Binder substitutions against NATD1, taken one candidate at a time

The target is protein NATD1 from Drosophilinae.

Target sequence: MNYALGLGEERSYGTHIVIRHTRDRFYTDINEIRAELQYTIRDGVMTIRSTNVPKELGGHGIGKLLAKAALDYALLNGQFIVIKCRFVQYYIDKYEPQYAEYILK

Starting binder, the first template: NEEEEQEELLREYQVLSAIMSKRGIFSIMIPVFRMNKKEARAYLKEKMKGLSPEDRKLVREAEKLVFKKKDRRAAAKAKAAAAQ

A model of the two together, with the target as the first chain:
């Protein structure tokens, strides 16, 4: 994966936070502390499973950036989305309800 | 190769999406993912009427990337089907 392996460097989301991804997560490392969102993809469906933003990284909107990166990735790749992560569901409901039309029940 | 092009398109789109979100205009793009080119063109023409020239440029670039990605994904699917 170009973004996860540095083949095409990811641009920062928001201020200067850089979101990278691998086959199973989106993440950012700040001062050697990792915030991440874990997902799986099966048969054209991305399942967003968890979001973990350590307390040290709180207050910078990193969870929102991780959620947006995952949602945009799924939409651009023509995938349906299943959300099993309370934070991402809350994020969509409160801040980005327009994503709801692409979410499977 | 095709996988590298797909990843480059994704990266370009994500950068643009972040810029548009910071400027408060990304929501315009959400319905576009479910539209064909004709539908998207008509929809965006209406939505761009209220935007600054700079914001219209961002929307036009985002539209290009969405459909470039869709076209390349469709071509890859057709190639895989033909190889079976």
């Amino acid at each position: 994966m170009n973004y996860a392996l540095g083949l095409g460097e990811e641009r920062s989301y928001g201020t200067h936070i850089v979101i990278r991804h691998t086959r199973d997560r989106f993440y950012t490392d700040i001062n050697e502390i990792r915030a991440e969102l874990q997902y799986t993809i099966r048969d054209g469906v991305m399942t967003i499973r968890s979001t973990n933003v350590p307390k040290e990284l709180g207050g910078h909107g990193i969870g929102k950036l991780l959620a947006k990166a995952a949602l945009d990735y799924a939409l651009l790749n023509g995938q349906f989305i299943v959300i099993k992560c309370r934070f991402v569901q809350y994020y969509i409901d409160k801040y980005e309800p327009q994503y709801a039309e692409y979410i499977l029940k | 190769n095709e996988e590298e092009e797909q990843e480059e398109l994704l990266r370009e789109y994500q950068v643009l999406s972040a810029i548009m979100s910071k400027r408060g205009i990304f929501s315009i793009m959400i319905p576009v993912f479910r539209m064909n080119k004709k539908e998207a063109r008509a929809y965006l023409k209406e939505k761009m009427k209220g935007l600054s020239p700079e914001d219209r440029k961002l929307v036009r670039e985002a539209e290009k990337l969405v459909f470039k990605k869709k076209d390349r994904r469709a071509a890859a699917k057709a190639k895989a089907a033909a190889a079976q």

Every structure and every verdict on binding below is computed, not measured at the bench.

1. The first candidate carries p.Val15Ile, in helix 1 of the binder. Val15 has no steady contact with the target in the template. The predicted effect is neutral, so the template stays as it is. Ile15 only grazes Tyr3, Ala4 and Leu5 of the target. Valine and isoleucine are both greasy and differ by one carbon, so at the rim of an interface a swap between them probably changes little.

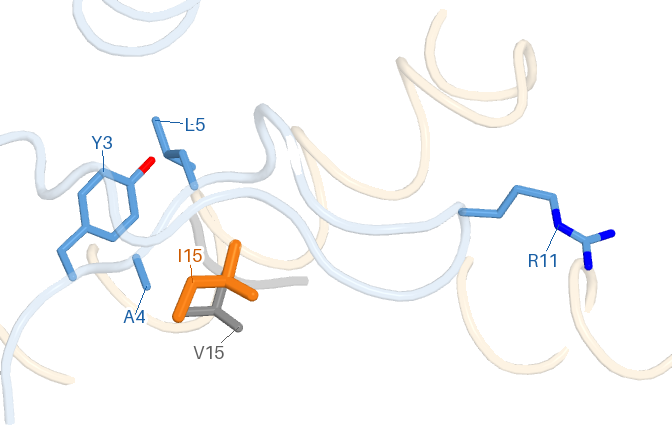
Close-up of p.Val15Ile, with the old side chain in gray, the new one in orange and target residues Tyr3, Ala4, Leu5 and Arg11 in blue. In every panel, a dashed line is a polar contact in that particular model; the discussion ignores those that don't recur across predictions.

2. Next comes p.Lys22His, near the end of helix 1. Lys22 makes no steady contact with the target either. Yet this candidate is far less likely to bind, by the model, and the template is kept. The prediction no longer settles on a trustworthy placement for the binder, so there are no new contacts to read. Nothing in the old contacts explains so large a drop.

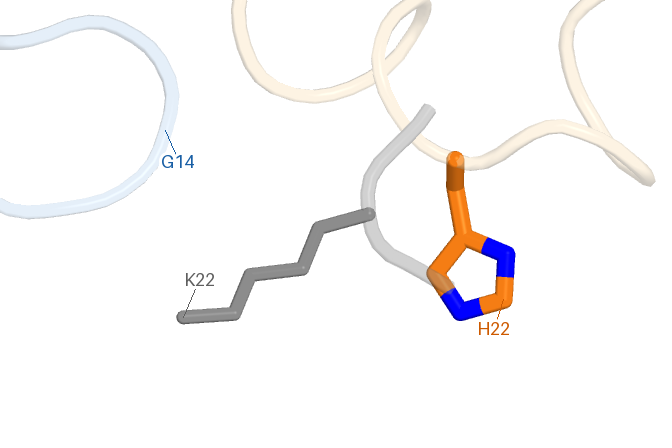
Close-up of p.Lys22His, with the variant laid onto the template's pose and target residue Gly14 drawn.

3. The third candidate has p.Gln14Asp, in the middle of helix 1. In the template, Gln14 lightly touches Phe26, Ala69 and Tyr73 of the target. The substitution is expected to reduce affinity greatly, and it is not carried forward. Again the model gives no reliable placement. A plausible reason is that aspartate is shorter than glutamine and brings a negative charge to a spot where a neutral side chain lay beside mostly nonpolar residues.

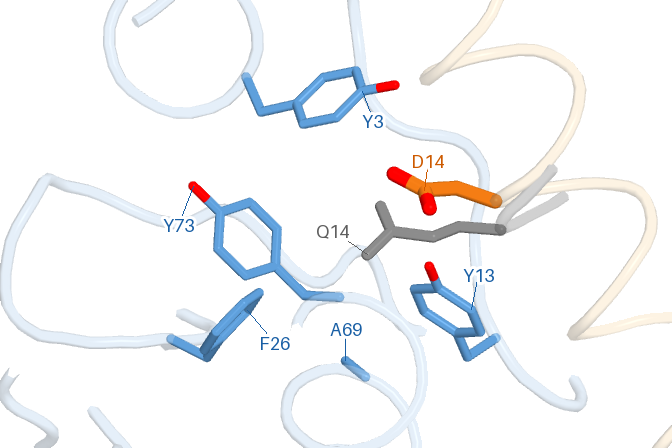
Close-up of p.Gln14Asp, with the variant laid onto the template's pose and target residues Tyr3, Tyr13, Phe26, Ala69 and Tyr73 drawn.

4. Here the substitution is p.Glu8Val, close to the start of helix 1. Glu8 has no lasting contact with the target. By the score, the candidate is neither superior nor inferior, and the template does not change. Val8 finds no steady partner on the target, although the binder as a whole shifts somewhat. A side chain that touches nothing before or after probably has little direct say in binding.

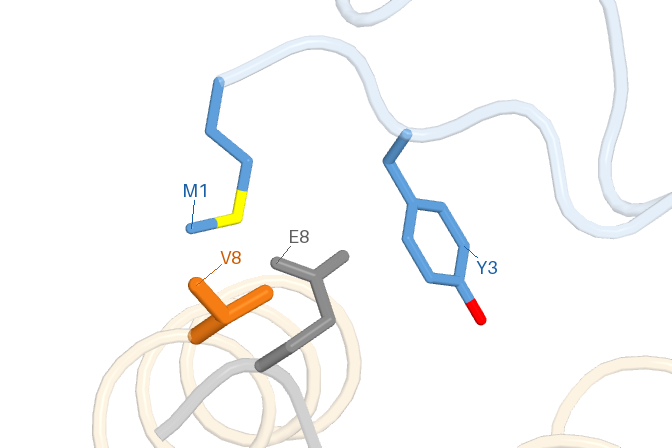
Close-up of p.Glu8Val, with target residues Met1 and Tyr3 drawn.

5. This candidate carries p.Arg11Gln, one turn of helix 1 before Gln14. Arg11 has no steady target contact in the template. The candidate comes out ahead in the prediction, by a plain margin, and becomes the new template. Gln11 lightly touches the target's Ile19 and Arg20. With a shift in pose, the side chain of binder Gln14 now hydrogen-bonds to the backbone of target Ala69, and binder Ser21 hydrogen-bonds to target Glu96. In exchange, binder Arg34 loses its backbone hydrogen bond to target Tyr102 and its packing there. Removing a positive charge near the target's own Arg20 may ease some repulsion.

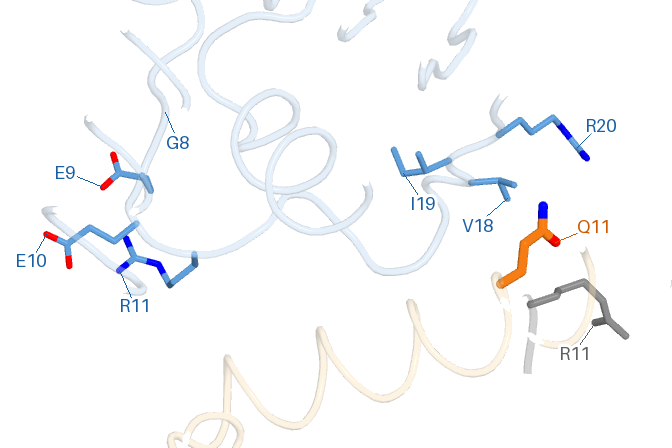
Close-up of p.Arg11Gln, with target residues Gly8, Glu9, Glu10, Arg11, Val18, Ile19 and Arg20 drawn.

6. Now p.Pro31Met, in helix 2. Pro31 makes only slight contact with the target's Tyr102. The predicted effect is strongly negative, so the template remains the one with Gln11. No dependable pose comes out of the model, and such a light contact with Tyr102 does not account for the size of the loss.

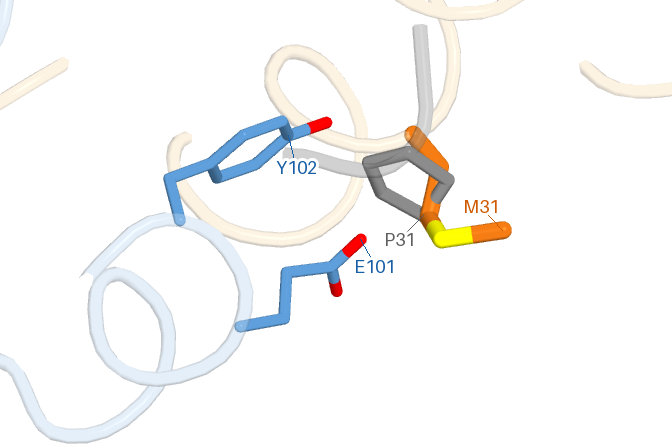
Close-up of p.Pro31Met, with the variant laid onto the template's pose and target residues Glu101 and Tyr102 drawn.

7. The next candidate has p.Phe26Tyr, at the start of helix 2. Phe26 of the binder packs against Tyr99 of the target. With tyrosine there, the candidate is far more likely to bind, by the model, and it takes over as the template. Tyr26 lies against the target's Lys68 and Asp72 and hydrogen-bonds to Asp72. The pose moves too: binder Ser27 gains a hydrogen bond to target Glu96, while binder Pro31 packs on Gln98 and makes a backbone hydrogen bond to Tyr102. Gln14 gives up its contacts with Ala69, and Ser17 its hydrogen bond to Asp72. The likely reason is that tyrosine keeps the aromatic ring and adds a hydroxyl, which suits a polar, charged neighbor.

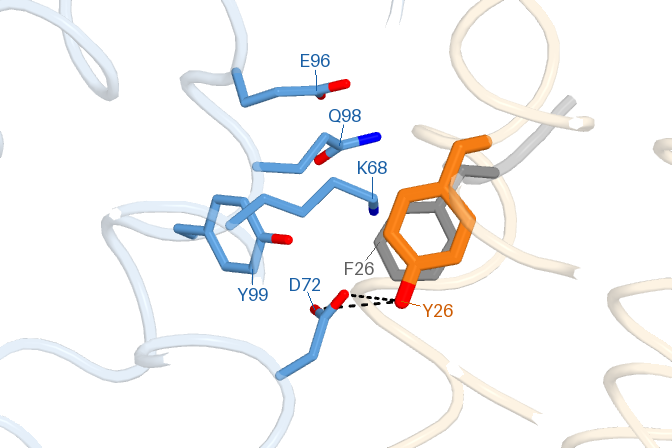
Close-up of p.Phe26Tyr, with target residues Lys68, Asp72, Glu96, Gln98 and Tyr99 drawn.

8. In this candidate the substitution is p.Glu7Tyr, near the start of helix 1. Glu7 hydrogen-bonds to His21 of the target. The candidate falls far behind in the prediction, and the template with Tyr26 stays. Tyr7 still packs on His21, but the hydrogen bond is gone, and so is the one between binder Ser27 and target Glu96. Trading an acidic group for a bulky aromatic one probably costs a favorable polar contact, though that alone may not explain such a large fall.

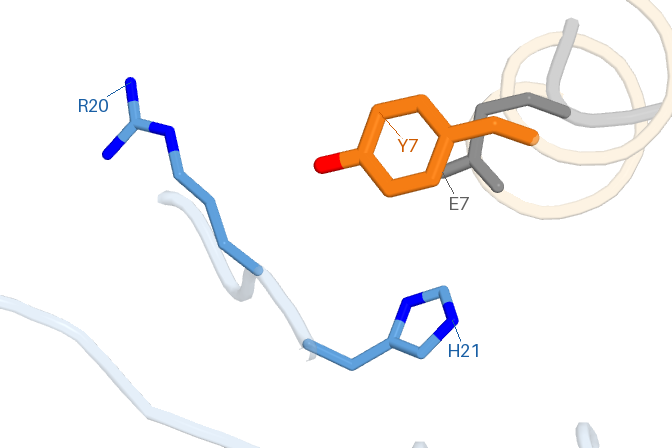
Close-up of p.Glu7Tyr, with target residues Arg20 and His21 drawn.

9. The substitution p.Arg34Met falls in helix 2. Arg34 packs on the target's Glu101 and Tyr102 and forms a salt bridge with Glu101. The score barely distinguishes this candidate from the template, which is retained. Met34 keeps the packing on Tyr102 but cannot form the salt bridge. Elsewhere, binder Phe33 gains packing on Asp72 and binder Arg73 a hydrogen bond to Asn77, while Ser27 loses its bond to Glu96 and Ile30 its backbone bond to Tyr102. These gains and losses may roughly cancel.

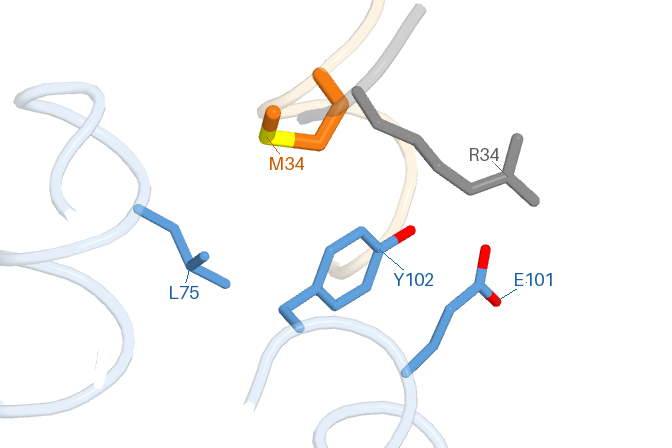
Close-up of p.Arg34Met, with target residues Leu75, Glu101 and Tyr102 drawn.

10. Back on helix 1, this candidate carries p.Leu10Phe. Leu10 packs on Tyr73 of the target. The substitution is expected to enhance affinity, clearly though not dramatically, and it is carried forward. Phe10 packs on His21, Phe26, Tyr73 and Leu76 of the target, and binder Gln14 now packs on Ile19 and hydrogen-bonds to its backbone. A larger, aromatic side chain can probably cover more of this mostly nonpolar, ring-rich patch.

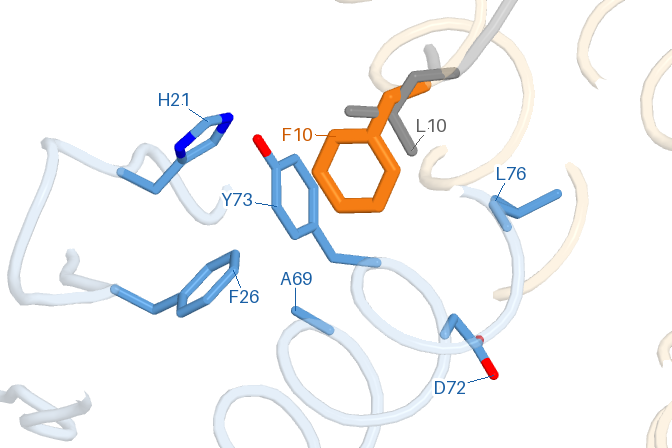
Close-up of p.Leu10Phe, with target residues His21, Phe26, Ala69, Asp72, Tyr73 and Leu76 drawn.

11. Two substitutions arrive together: p.Ala18Asn + p.Lys69Met, in helices 1 and 4. Ala18 only brushes the target's Lys68, whereas Lys69 packs on Leu76 and hydrogen-bonds to Asn77. The pair is superior by the score, by a plain margin, and becomes the template. Asn18 packs on Leu65 and hydrogen-bonds to Lys68. Met69 keeps the packing on Leu76 without the bond to Asn77. Phe10 shifts toward Ala69 and Asp72, leaving His21, Phe26 and Leu76. Either change could plausibly help, since asparagine offers polarity to a lysine and methionine offers a greasy chain to a leucine, but this candidate cannot separate them.

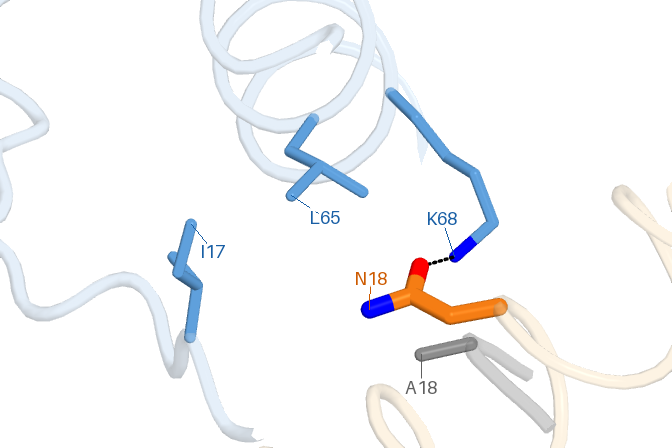
Close-up of p.Ala18Asn, with target residues Ile17, Leu65 and Lys68 drawn.

12. Another pair follows: p.Gln14Ile + p.Phe33His. Gln14 packs on the target's Ile19 and hydrogen-bonds to its backbone, while Phe33 packs on Asp72, Leu75 and Leu76. This candidate is far less likely to bind, by the model, and the template holds. Ile14 packs on Ala69 instead, and His33 touches the same three residues as Phe33 did. Ile14 cannot replace the lost hydrogen bond, and histidine is more polar than phenylalanine beside two leucines. Either could contribute, and the blame cannot be divided.

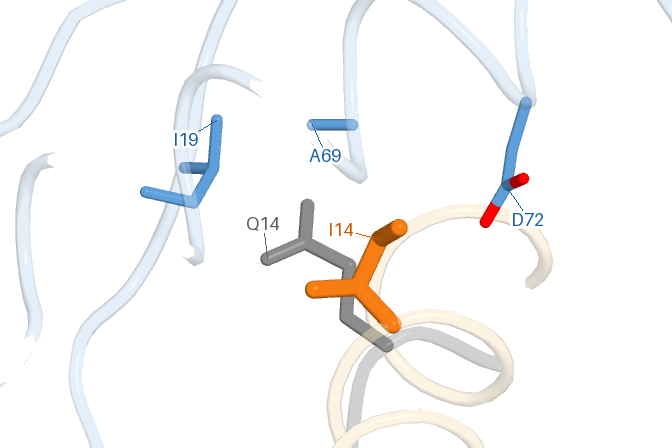
Close-up of p.Gln14Ile, with the old binder laid onto the new pose and target residues Ile19, Ala69 and Asp72 drawn.

13. The helix 4 substitution p.Arg73His comes next. Arg73 packs on the target's Leu76 and Asn77 and hydrogen-bonds to Asn77. The prediction shows no real difference, and arginine stays in the template. His73 packs on Asn77 alone. The shorter side chain reaches less of the target, so the contacts it gives up are probably worth little here.

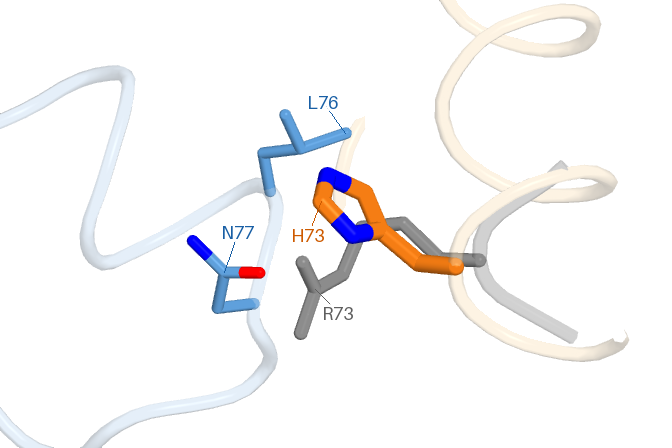
Close-up of p.Arg73His, with target residues Leu76 and Asn77 drawn.

14. This candidate tests p.Ser27Gln, in helix 2. Ser27 hydrogen-bonds to the target's Glu96 and packs on Gln98. The expected affinity is essentially unchanged, so the template is too. Gln27 keeps the packing on Gln98 but not the bond to Glu96, which suggests that this single hydrogen bond carries little weight.

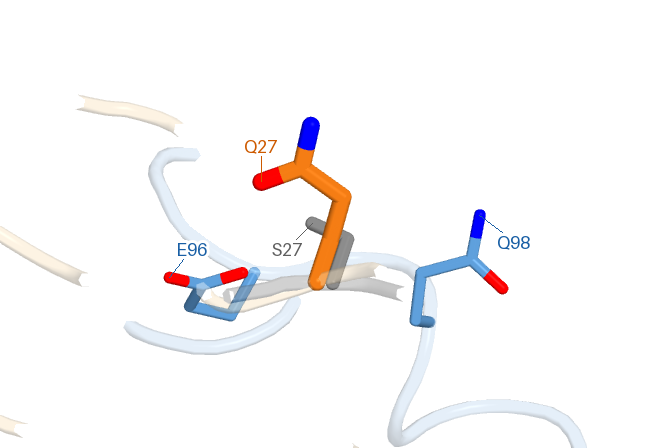
Close-up of p.Ser27Gln, with target residues Glu96 and Gln98 drawn.

15. Two substitutions are combined again: p.Asn18Tyr + p.Tyr26Ile. Asn18 packs on the target's Leu65 and hydrogen-bonds to Lys68. Tyr26 packs on Lys68 and Asp72 and hydrogen-bonds to Asp72. The candidate is far inferior by the score, and the template survives. Tyr18 packs on the target's Tyr13 and Leu65, and Ile26 keeps only Lys68. Binder Gln11 and Ser17 also lose their contacts with Val18 and Lys68. Isoleucine has no polar group to offer Asp72, which may matter, but the bulk of Tyr18 could be at fault as well.

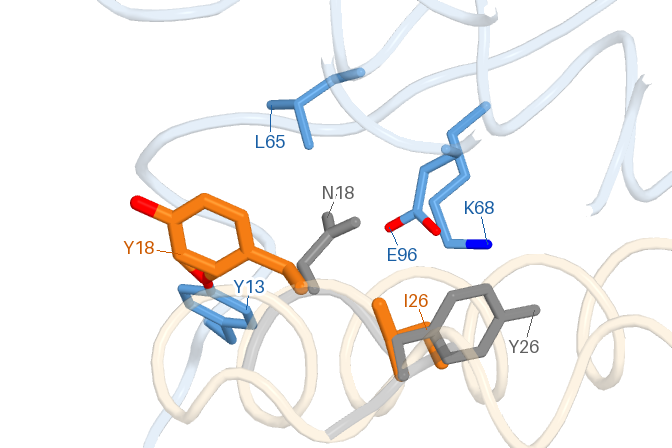
Close-up of p.Asn18Tyr + p.Tyr26Ile, with the old binder laid onto the new pose and target residues Tyr13, Leu65, Lys68 and Glu96 drawn.

16. The substitution p.Asn18Ala puts alanine back at position 18 while Met69 stays. Asn18 makes the same contacts with Leu65 and Lys68 as before. The candidate ranks level with the template, which is kept. Ala18 barely reaches those two residues, and binder Arg34 loses its contacts with Leu75. The asparagine's contacts therefore seem to add little, and the gain seen when it arrived with p.Lys69Met may rest mostly on the methionine.

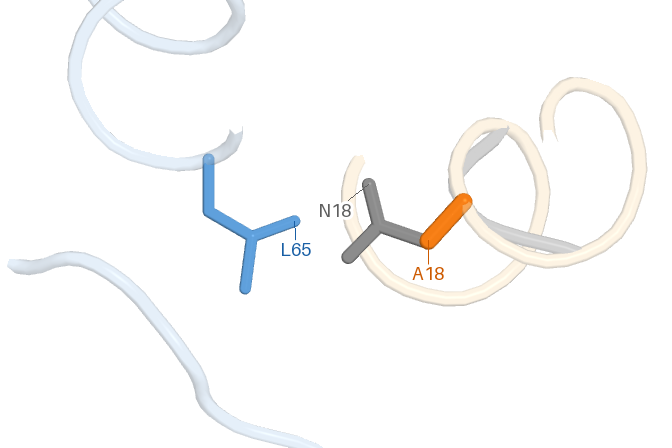
Close-up of p.Asn18Ala, with the old binder laid onto the new pose and target residue Leu65 drawn.

The best design overall is therefore the template carrying p.Leu10Phe + p.Arg11Gln + p.Ala18Asn + p.Phe26Tyr + p.Lys69Met. It is far more likely to bind than the starting binder, by the model.

Final binder: NEEEEQEELFQEYQVLSNIMSKRGIYSIMIPVFRMNKKEARAYLKEKMKGLSPEDRKLVREAEKLVFKMKDRRAAAKAKAAAAQ

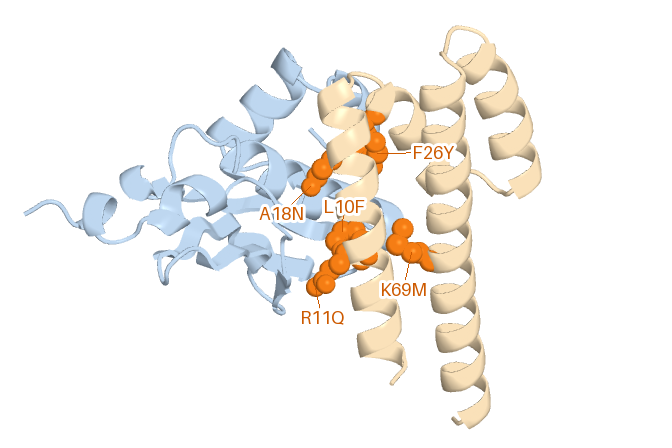
The whole final complex, with the target in pale blue, the binder in pale orange and the side chains that differ from the starting binder shown as orange spheres.

What does this target want from a binder? The predictions favor a helix 1 with a large aromatic side chain at position 10, against Ala69, Asp72 and Tyr73 of the target, and neutral glutamine rather than arginine at 11. They favor keeping glutamine at 14: aspartate does badly there, and so does isoleucine, though only alongside a change at 33. Glutamate at 7 looks better than tyrosine.

In helix 2, position 26 is best served by tyrosine, which is both aromatic and able to hydrogen-bond to Asp72. Phenylalanine is much weaker there, and isoleucine fails in company with Tyr18. Ile30 and Phe33 supply greasy contact with the target's Tyr99, Tyr102, Leu75 and Leu76. Position 30 is never varied, and histidine at 33 is tried only within a losing pair. In helix 4, methionine at 69 suits Leu76.

Some positions look tolerant: 18 accepts asparagine or alanine, 27 serine or glutamine, 34 arginine or methionine, and 73 arginine or histidine. The predictions advise against histidine at 22 and methionine at 31, even though the contacts do not say why.